The target is PTS glucose transporter subunit IIA from Erysipelotrichales, possibly a single domain of it: MKLFSKTKKIELFAPVDGECIPLEQINDKVFSSKLMGDGVAFKFNGNTVYSPIEGIITMVFPTKHAYGIRTKTGAEILIHIGMDTANLNGLGFTSLVKEGDKVRVHDPLTQLDRSIFEKNNISLITPLVITNSQEISYEFLEVGNNVEAGKTIIGYIGK

The starting design is a 65-residue minibinder: MSEEEKEVLSLYTDEEIEELFEIFDSFVKNGSLTDEEYDKALKMLKPPYDFASLFRAVYAYKKSQ

Predicted structure:
């Protein structure tokens, strides 16, 4: 690690409390094949999903289960909360942001009522992907480890 | 829309854009794709653009309508 870099790197923080796992472990081929970009996933243990980075909210899916963030360096991040959660049509989510909002690291994006997901047997495995990962320099660090939202650095994004 | 998004969309006919939107709307609504949708999306990709860049472009286009 050099103190003087020609390319700025921006820290990615964990968006959830949980365990960081490889994308390849997700039982969903859109994410596990990296069709939506490279990234990591989380076995989500908490009730709030937070922004991993400073940026602009570019997407809030109609069913409130997924959030897009564009960073100042041009990375396009998608956080997809749980698997099959779109089928709940927003039940169990309280969105705290809207498209166009500016966010900072650890700003809350949405709050969950976990009992809704448990009652419906819905997995809260949560991918975080860089949807333009082929255009962006990045590194992920914490696969296999427990992480704390807003505290654990899970990666770096460059230009 | 960004210049990249416009460039991506320029590679497709209006009919193809509607087909892509149906796939992406299914993904947005269901959180996954059927095997048929997955295969169709892959066949519609045009290098250098991938599924994710197509998703962003089509989503931005439809929101502008």
């Amino acid at each position: 690690m050099k103190l003087f870099s020609k390319t700025k790197k921006i820290e990615l923080f964990a968006p959830v409390d949980g365990e960081c796992i490889p994308l390849e472990q997700i039982n969903d081929k859109v994410f596990s094949s990296k069709l939506m970009g490279d990234g990591v996933a989380f076995k989500f243990n908490g009730n709030t999903v937070y922004s991993p980075i400073e940026g602009i909210i570019t997407m809030v899916f109609p069913t409130k289960h997924a959030y897009g963030i564009r960073t100042k360096t041009g990375a396009e991040i998608l956080i997809h909360i749980g698997m099959d959660t779109a089928n709940l049509n927003g039940l169990g989510f309280t969105s705290l942001v809207k498209e166009g909002d500016k966010v900072r690291v650890h700003d809350p994006l949405t709050q969950l009522d976990r009992s809704i997901f448990e009652k419906n047997n819905i997995s809260l495995i949560t991918p975080l992907v860089i949807t333009n990962s082929q255009e962006i320099s990045y590194e992920f660090l914490e696969v296999g480890n427990n992480v704390e939202a807003g505290k654990t650095i899970i990666g770096y994004i460059g230009k | 829309m960004s210049e990249e998004e416009k460039e991506v969309l320029s590679l497709y006919t209006d009919e193809e854009i509607e087909e892509l939107f149906e796939i992406f709307d299914s993904f947005v609504k269901n959180g996954s794709l059927t095997d048929e949708e997955y295969d169709k999306a892959l066949k519609m990709l045009k290098p250098p653009y991938d599924f994710a860049s197509l998703f962003r472009a089509v989503y931005a286009y439809k929101k502008s309508q």

The site centres on a hydrophobic patch of the target (Val30, Phe31, Leu35, Met36, Met59 and Phe61), bordered by polar residues such as Lys29, Glu99 and Thr131. The binder meets it mainly with helices 2, 3 and 4. All structures and outcomes here come from computation, not from binding measurements. Each trial mutates the current lead, initially the starting design, and is compared with it.

## Trial 1: Leu11

What does L11K do in helix 1?

Prediction: Essentially no change. Neither leucine nor lysine keeps steady contact with the target here, and the current lead stays.

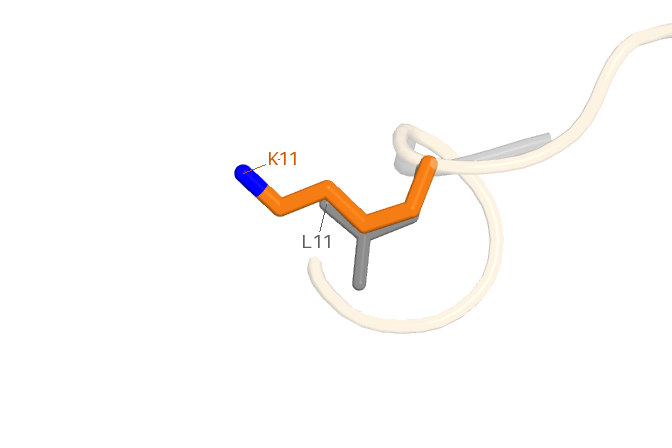
L11K has no target residue close enough to draw; in close-ups, old side chains are gray, new ones orange and target residues blue. Only one of the repeated predictions is pictured each time, with dashes for its possible hydrogen bonds; the text goes by what most predictions agree on, which may be fewer bonds.

## Trial 2: Leu33, Tyr38, Ala52

How do L33I, Y38F and A52E fare together?

Prediction: A loss, with no reliable binding pose. In the current lead, loop residue Leu33 touches target Val30, helix 3's Tyr38 hydrogen-bonds to target Ser33, and helix 4's Ala52 sits against target Met36 and Thr131. Removing the hydroxyl or burying a charge could hurt, but the effects cannot be separated.

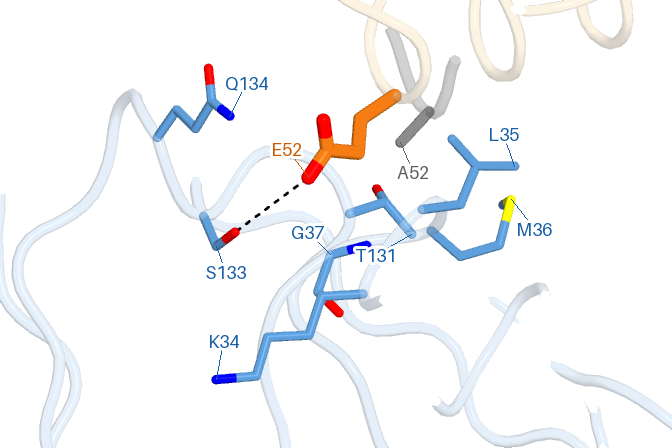
A52E beside target Leu35, Met36 and Thr131.

## Trial 3: Ser32, Tyr38, Phe51

What follows from S32N, Y38H and F51R?

Prediction: The trio brings a loss and an uncertain pose. Loop residue Ser32 only grazes target Asp28, but Tyr38 rests on target Lys29 and Leu35, and helix 4's Phe51 on target Leu35 and Met36. More polar replacements may suit these greasy contacts poorly.

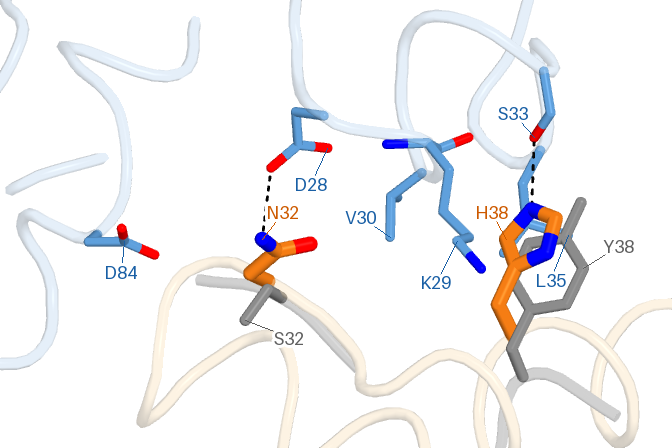
Y38H and S32N near target Asp28, Lys29, Ser33 and Leu35.

## Trial 4: Lys29, Tyr38, Tyr49

What happens with K29A, Y38L and Y49E?

Prediction: A gain, and this becomes the current lead. In helix 2, Lys29 hardly reaches target Ala86, whereas alanine nestles against it with a backbone-to-backbone hydrogen bond. Leu38 still meets target Lys29 and Leu35 but gives up the bond to target Ser33. Position 49 has no steady contact either way. Binder Phe51 adds target Val30, and binder Tyr59 adds target Phe61. The fit may be closer, though no single mutation can take credit.

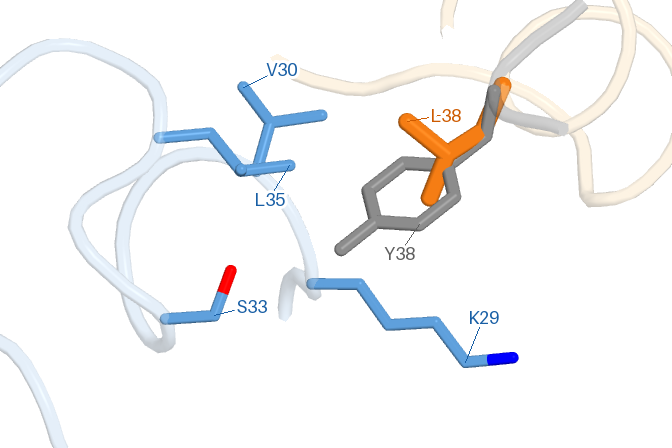
Y38L with target Lys29, Val30, Ser33 and Leu35.

## Trial 5: Asn30

What about N30S in helix 2?

Prediction: The loss is large. Asn30's backbone hydrogen-bonds to that of target Asp84, while serine merely brushes target Met83 and Asp84. The pose shifts, separating binder Leu42 from target Leu35 and binder Phe51 from target Val30, and breaking binder Ala52's backbone bond to target Leu35. Asparagine may help set the local backbone shape.

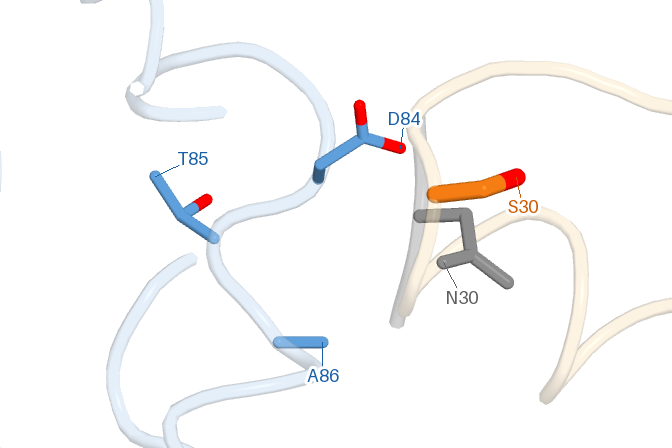
N30S near target Asp84, Thr85 and Ala86.

## Trial 6: Phe51

What is the effect of F51Q?

Prediction: A large loss, without a trustworthy pose. Phe51 covers target Val30, Leu35 and Met36, and a polar amide is probably a poor substitute on this hydrophobic surface.

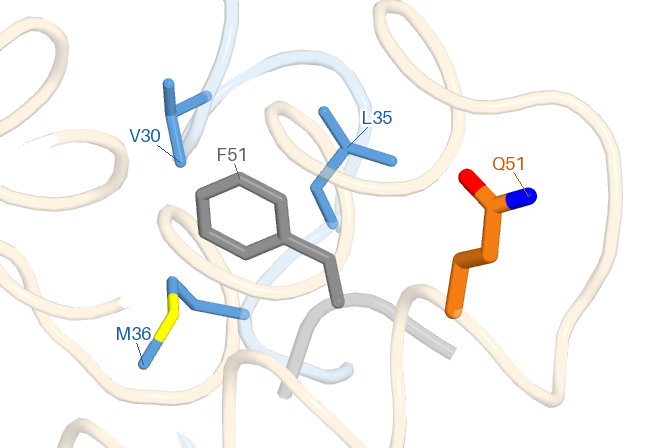
F51Q laid onto the earlier pose, with target Val30, Leu35 and Met36.

## Trial 7: Glu4, Ser32, Phe51

How does the design respond to E4D, S32H and F51Y?

Prediction: It takes a loss. Asp4 in helix 1 escapes Glu4's like-charge approach to target Glu135, position 32 trades packing on target Asp28 for a hydrogen bond to target Asp84, and Tyr51 keeps phenylalanine's partners. These contacts do not explain the result, although burying tyrosine's hydroxyl might be costly.

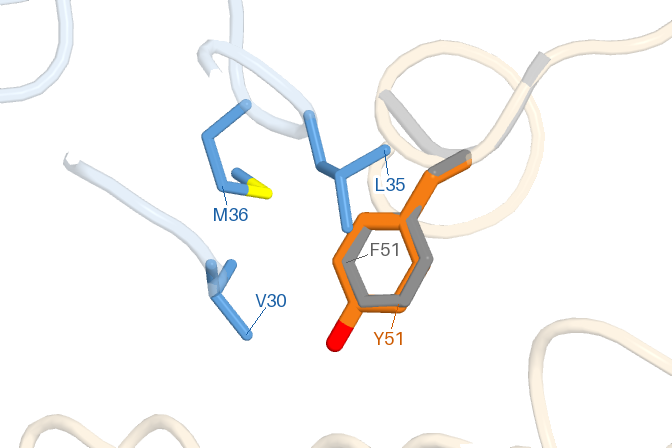
F51Y against target Val30, Leu35 and Met36.

## Trial 8: Ala29

What does A29I do?

Prediction: It causes a large loss and leaves the pose unresolved. Ala29 lies backbone to backbone with target Ala86, so a branched side chain likely prevents that close approach.

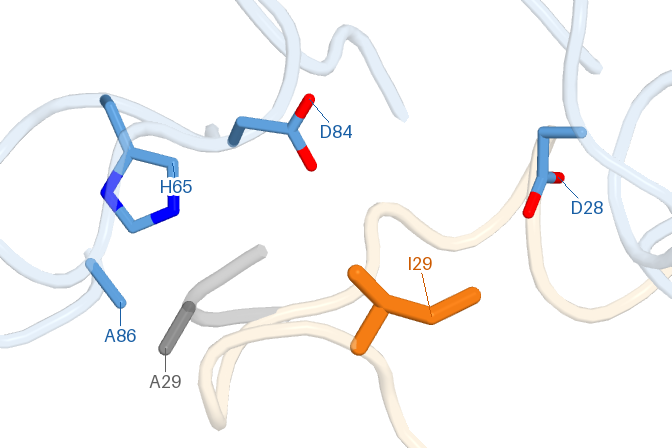
A29I laid onto the earlier pose, near target Asp28, His65, Asp84 and Ala86.

## Trial 9: Leu42, Ala52, Tyr59

What comes of L42A, A52G and Y59F?

Prediction: Together they give a loss. Shortening Leu42 in helix 3 removes its contact with target Leu35. Gly52 lacks alanine's backbone bond to target Leu35 and its packing on target Met36 and Thr131. Phe59 in helix 4 keeps target Met59 and Phe61, while binder Phe51 leaves target Val30. Thinner packing is a plausible cause.

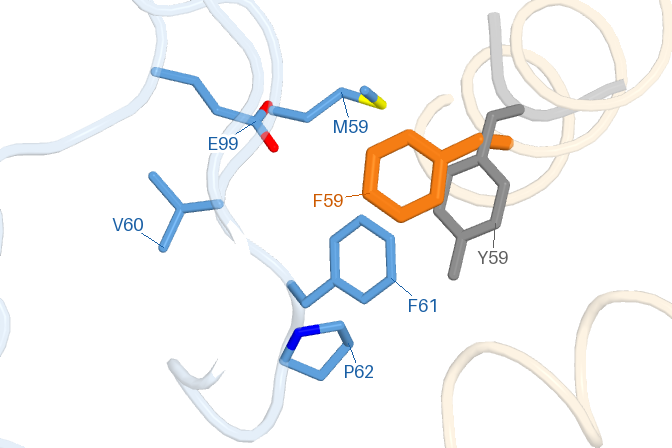
Y59F with target Met59, Phe61 and Glu99.

## Trial 10: Val58

How does V58Y fare in helix 4?

Prediction: A large gain makes this the current lead. Neither side chain steadily touches the target. Nearby, binder Tyr59 now rests on target Glu99, while binder Lys63 loses its salt bridge to that glutamate. The effect may be indirect, through the seating of helix 4, but the contacts do not account for its size.

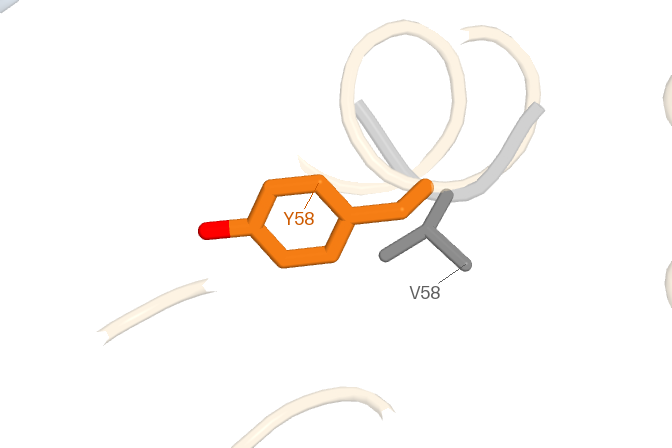
V58Y, with no target residue close enough to draw.

## Trial 11: Phe55

What happens with F55P in helix 4?

Prediction: A large loss results, and no dependable pose emerges. Phe55 spans target Met36, Met59 and Phe61. Proline removes that ring and probably distorts the helix too.

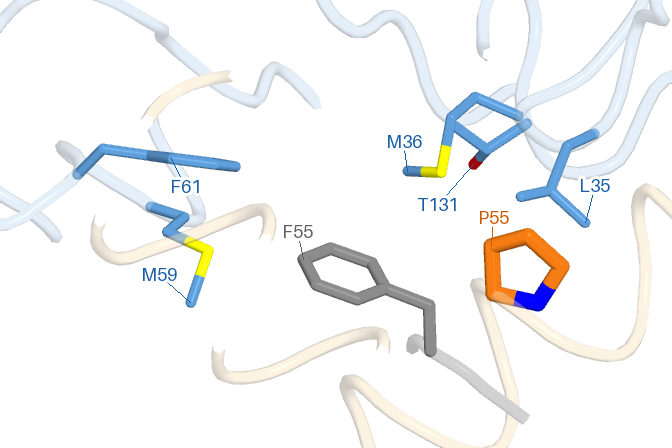
F55P near target Met36, Met59 and Phe61.

## Trial 12: Asn30, Ala52, Phe55

What about N30Q, A52V and F55I together?

Prediction: The combination suffers a large loss, its pose uncertain. Asn30 now only skims target Ala86 and Asn87. Valine may crowd Ala52's space by target Met36 and Thr131, and isoleucine may not match Phe55's reach, but neither is tested alone.

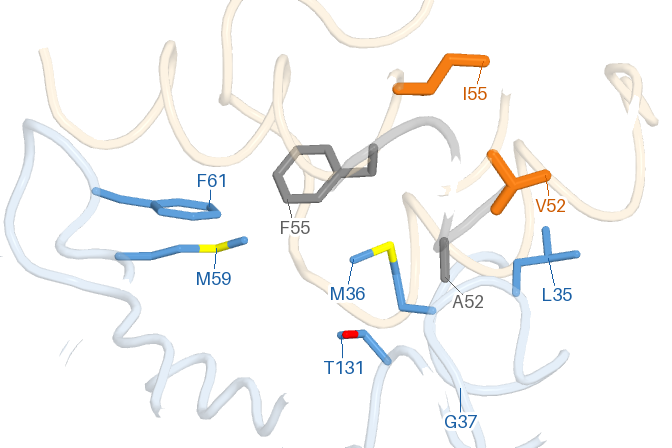
A52V and F55I laid onto the earlier pose, with target Met36, Met59, Phe61 and Thr131.

## Trial 13: Tyr59

What is the effect of Y59V?

Prediction: A loss. Tyr59 lies against target Met59, Phe61 and Glu99, hydrogen-bonding to Glu99 and the target's Val60 backbone. Valine retains only Met59. Binder Phe55 also loses target Met59, and binder Arg56 a hydrogen bond to target Thr131. New contacts, including a salt bridge from Arg56 to target Glu135, apparently do not compensate.

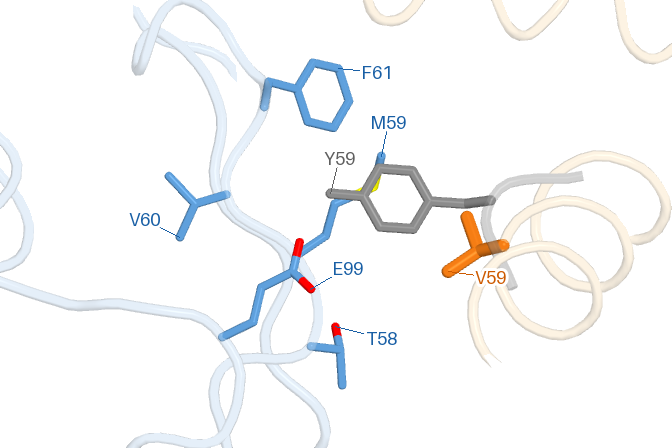
Y59V beside target Met59, Val60, Phe61 and Glu99.

## Trial 14: Gly31

What does G31F do in the loop after helix 2?

Prediction: It brings a large loss, with no convincing pose. Gly31 lightly touches target Asp28, His65, His80 and Ala86. A ring may not fit there, or the turn may need glycine's flexibility.

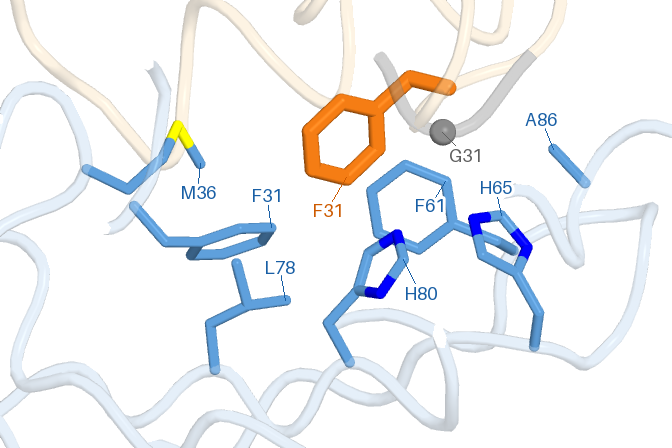
G31F among target Phe31, His65, His80 and Ala86.

## Trial 15: Leu11

What follows from L11E?

Prediction: A gain, giving a new current lead. Position 11 still has no steady target contact. Elsewhere, binder Glu49 meets target Gln134, binder Lys63 meets target Glu99, and binder Leu38 exchanges target Leu35 for Lys29. Since lysine here was neutral, an indirect charge effect is conceivable, but the contacts leave the cause open.

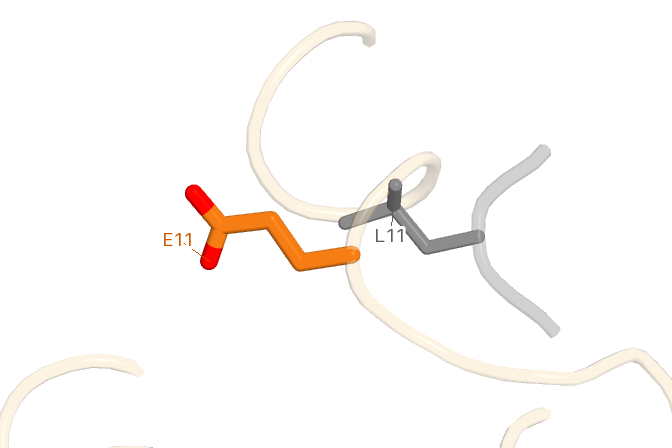
L11E, with no target residue near enough to draw.

## Trial 16: Ala52

How does A52E fare alone?

Prediction: The loss is large, and the pose cannot be placed reliably. Ala52 tucks against target Met36 and Thr131 while its backbone bonds to target Leu35. Glutamate is probably too long and too charged for this space.

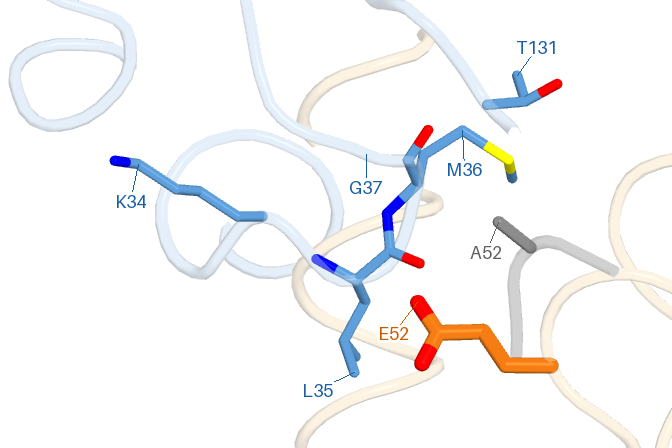
A52E laid onto the earlier pose, with target Leu35, Met36 and Thr131.

## Trial 17: Phe27

What happens with F27N in helix 2?

Prediction: A large loss, with the pose in doubt. Phe27 fits against target Val30, Phe31 and Met36, and small, polar asparagine likely leaves them poorly covered.

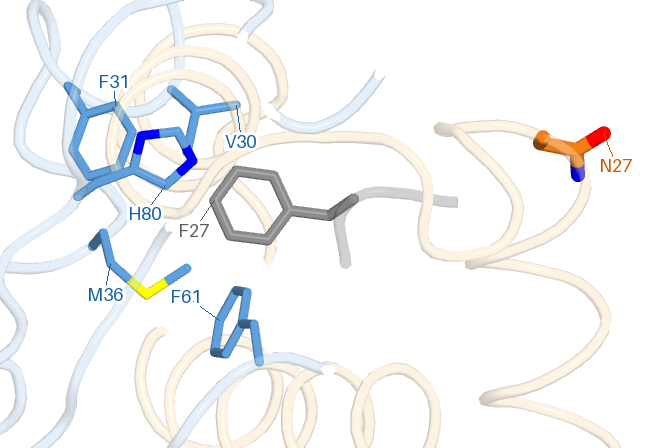
F27N laid onto the earlier pose, with target Val30, Phe31 and Met36.

## What this target wants

The best design comes from trial 15 and carries L11E, K29A, Y38L, Y49E and V58Y. It shows a large predicted gain over the start, with a confidently modelled interface: MSEEEKEVLSEYTDEEIEELFEIFDSFVANGSLTDEELDKALKMLKPPEDFASLFRAYYAYKKSQ

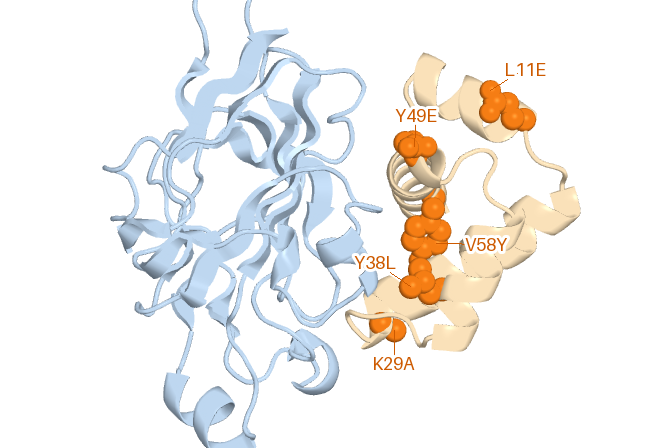
The final complex, with the target pale blue, the binder pale orange and side chains that differ from the start as orange spheres.

The predictions favor phenylalanines at binder positions 27, 51 and 55, covering the hydrophobic patch around target Met36, and Tyr59, which combines packing with hydrogen bonds at the edge. They favor small residues where the chains come close (binder Ala29, Gly31 and Ala52), along with keeping Asn30. Binder Tyr58 and Glu11 help without steady target contact.

The final model also retains salt bridges from binder Asp35 to target Lys29 and binder Lys63 to target Glu99, plus hydrogen bonds from binder Arg56 to target Thr131, though none of these binder residues was mutated.

The predictions disfavor polar replacements for binder Phe27 or Phe51, proline at 55, valine at 59, and bulky or charged side chains in the tight spaces.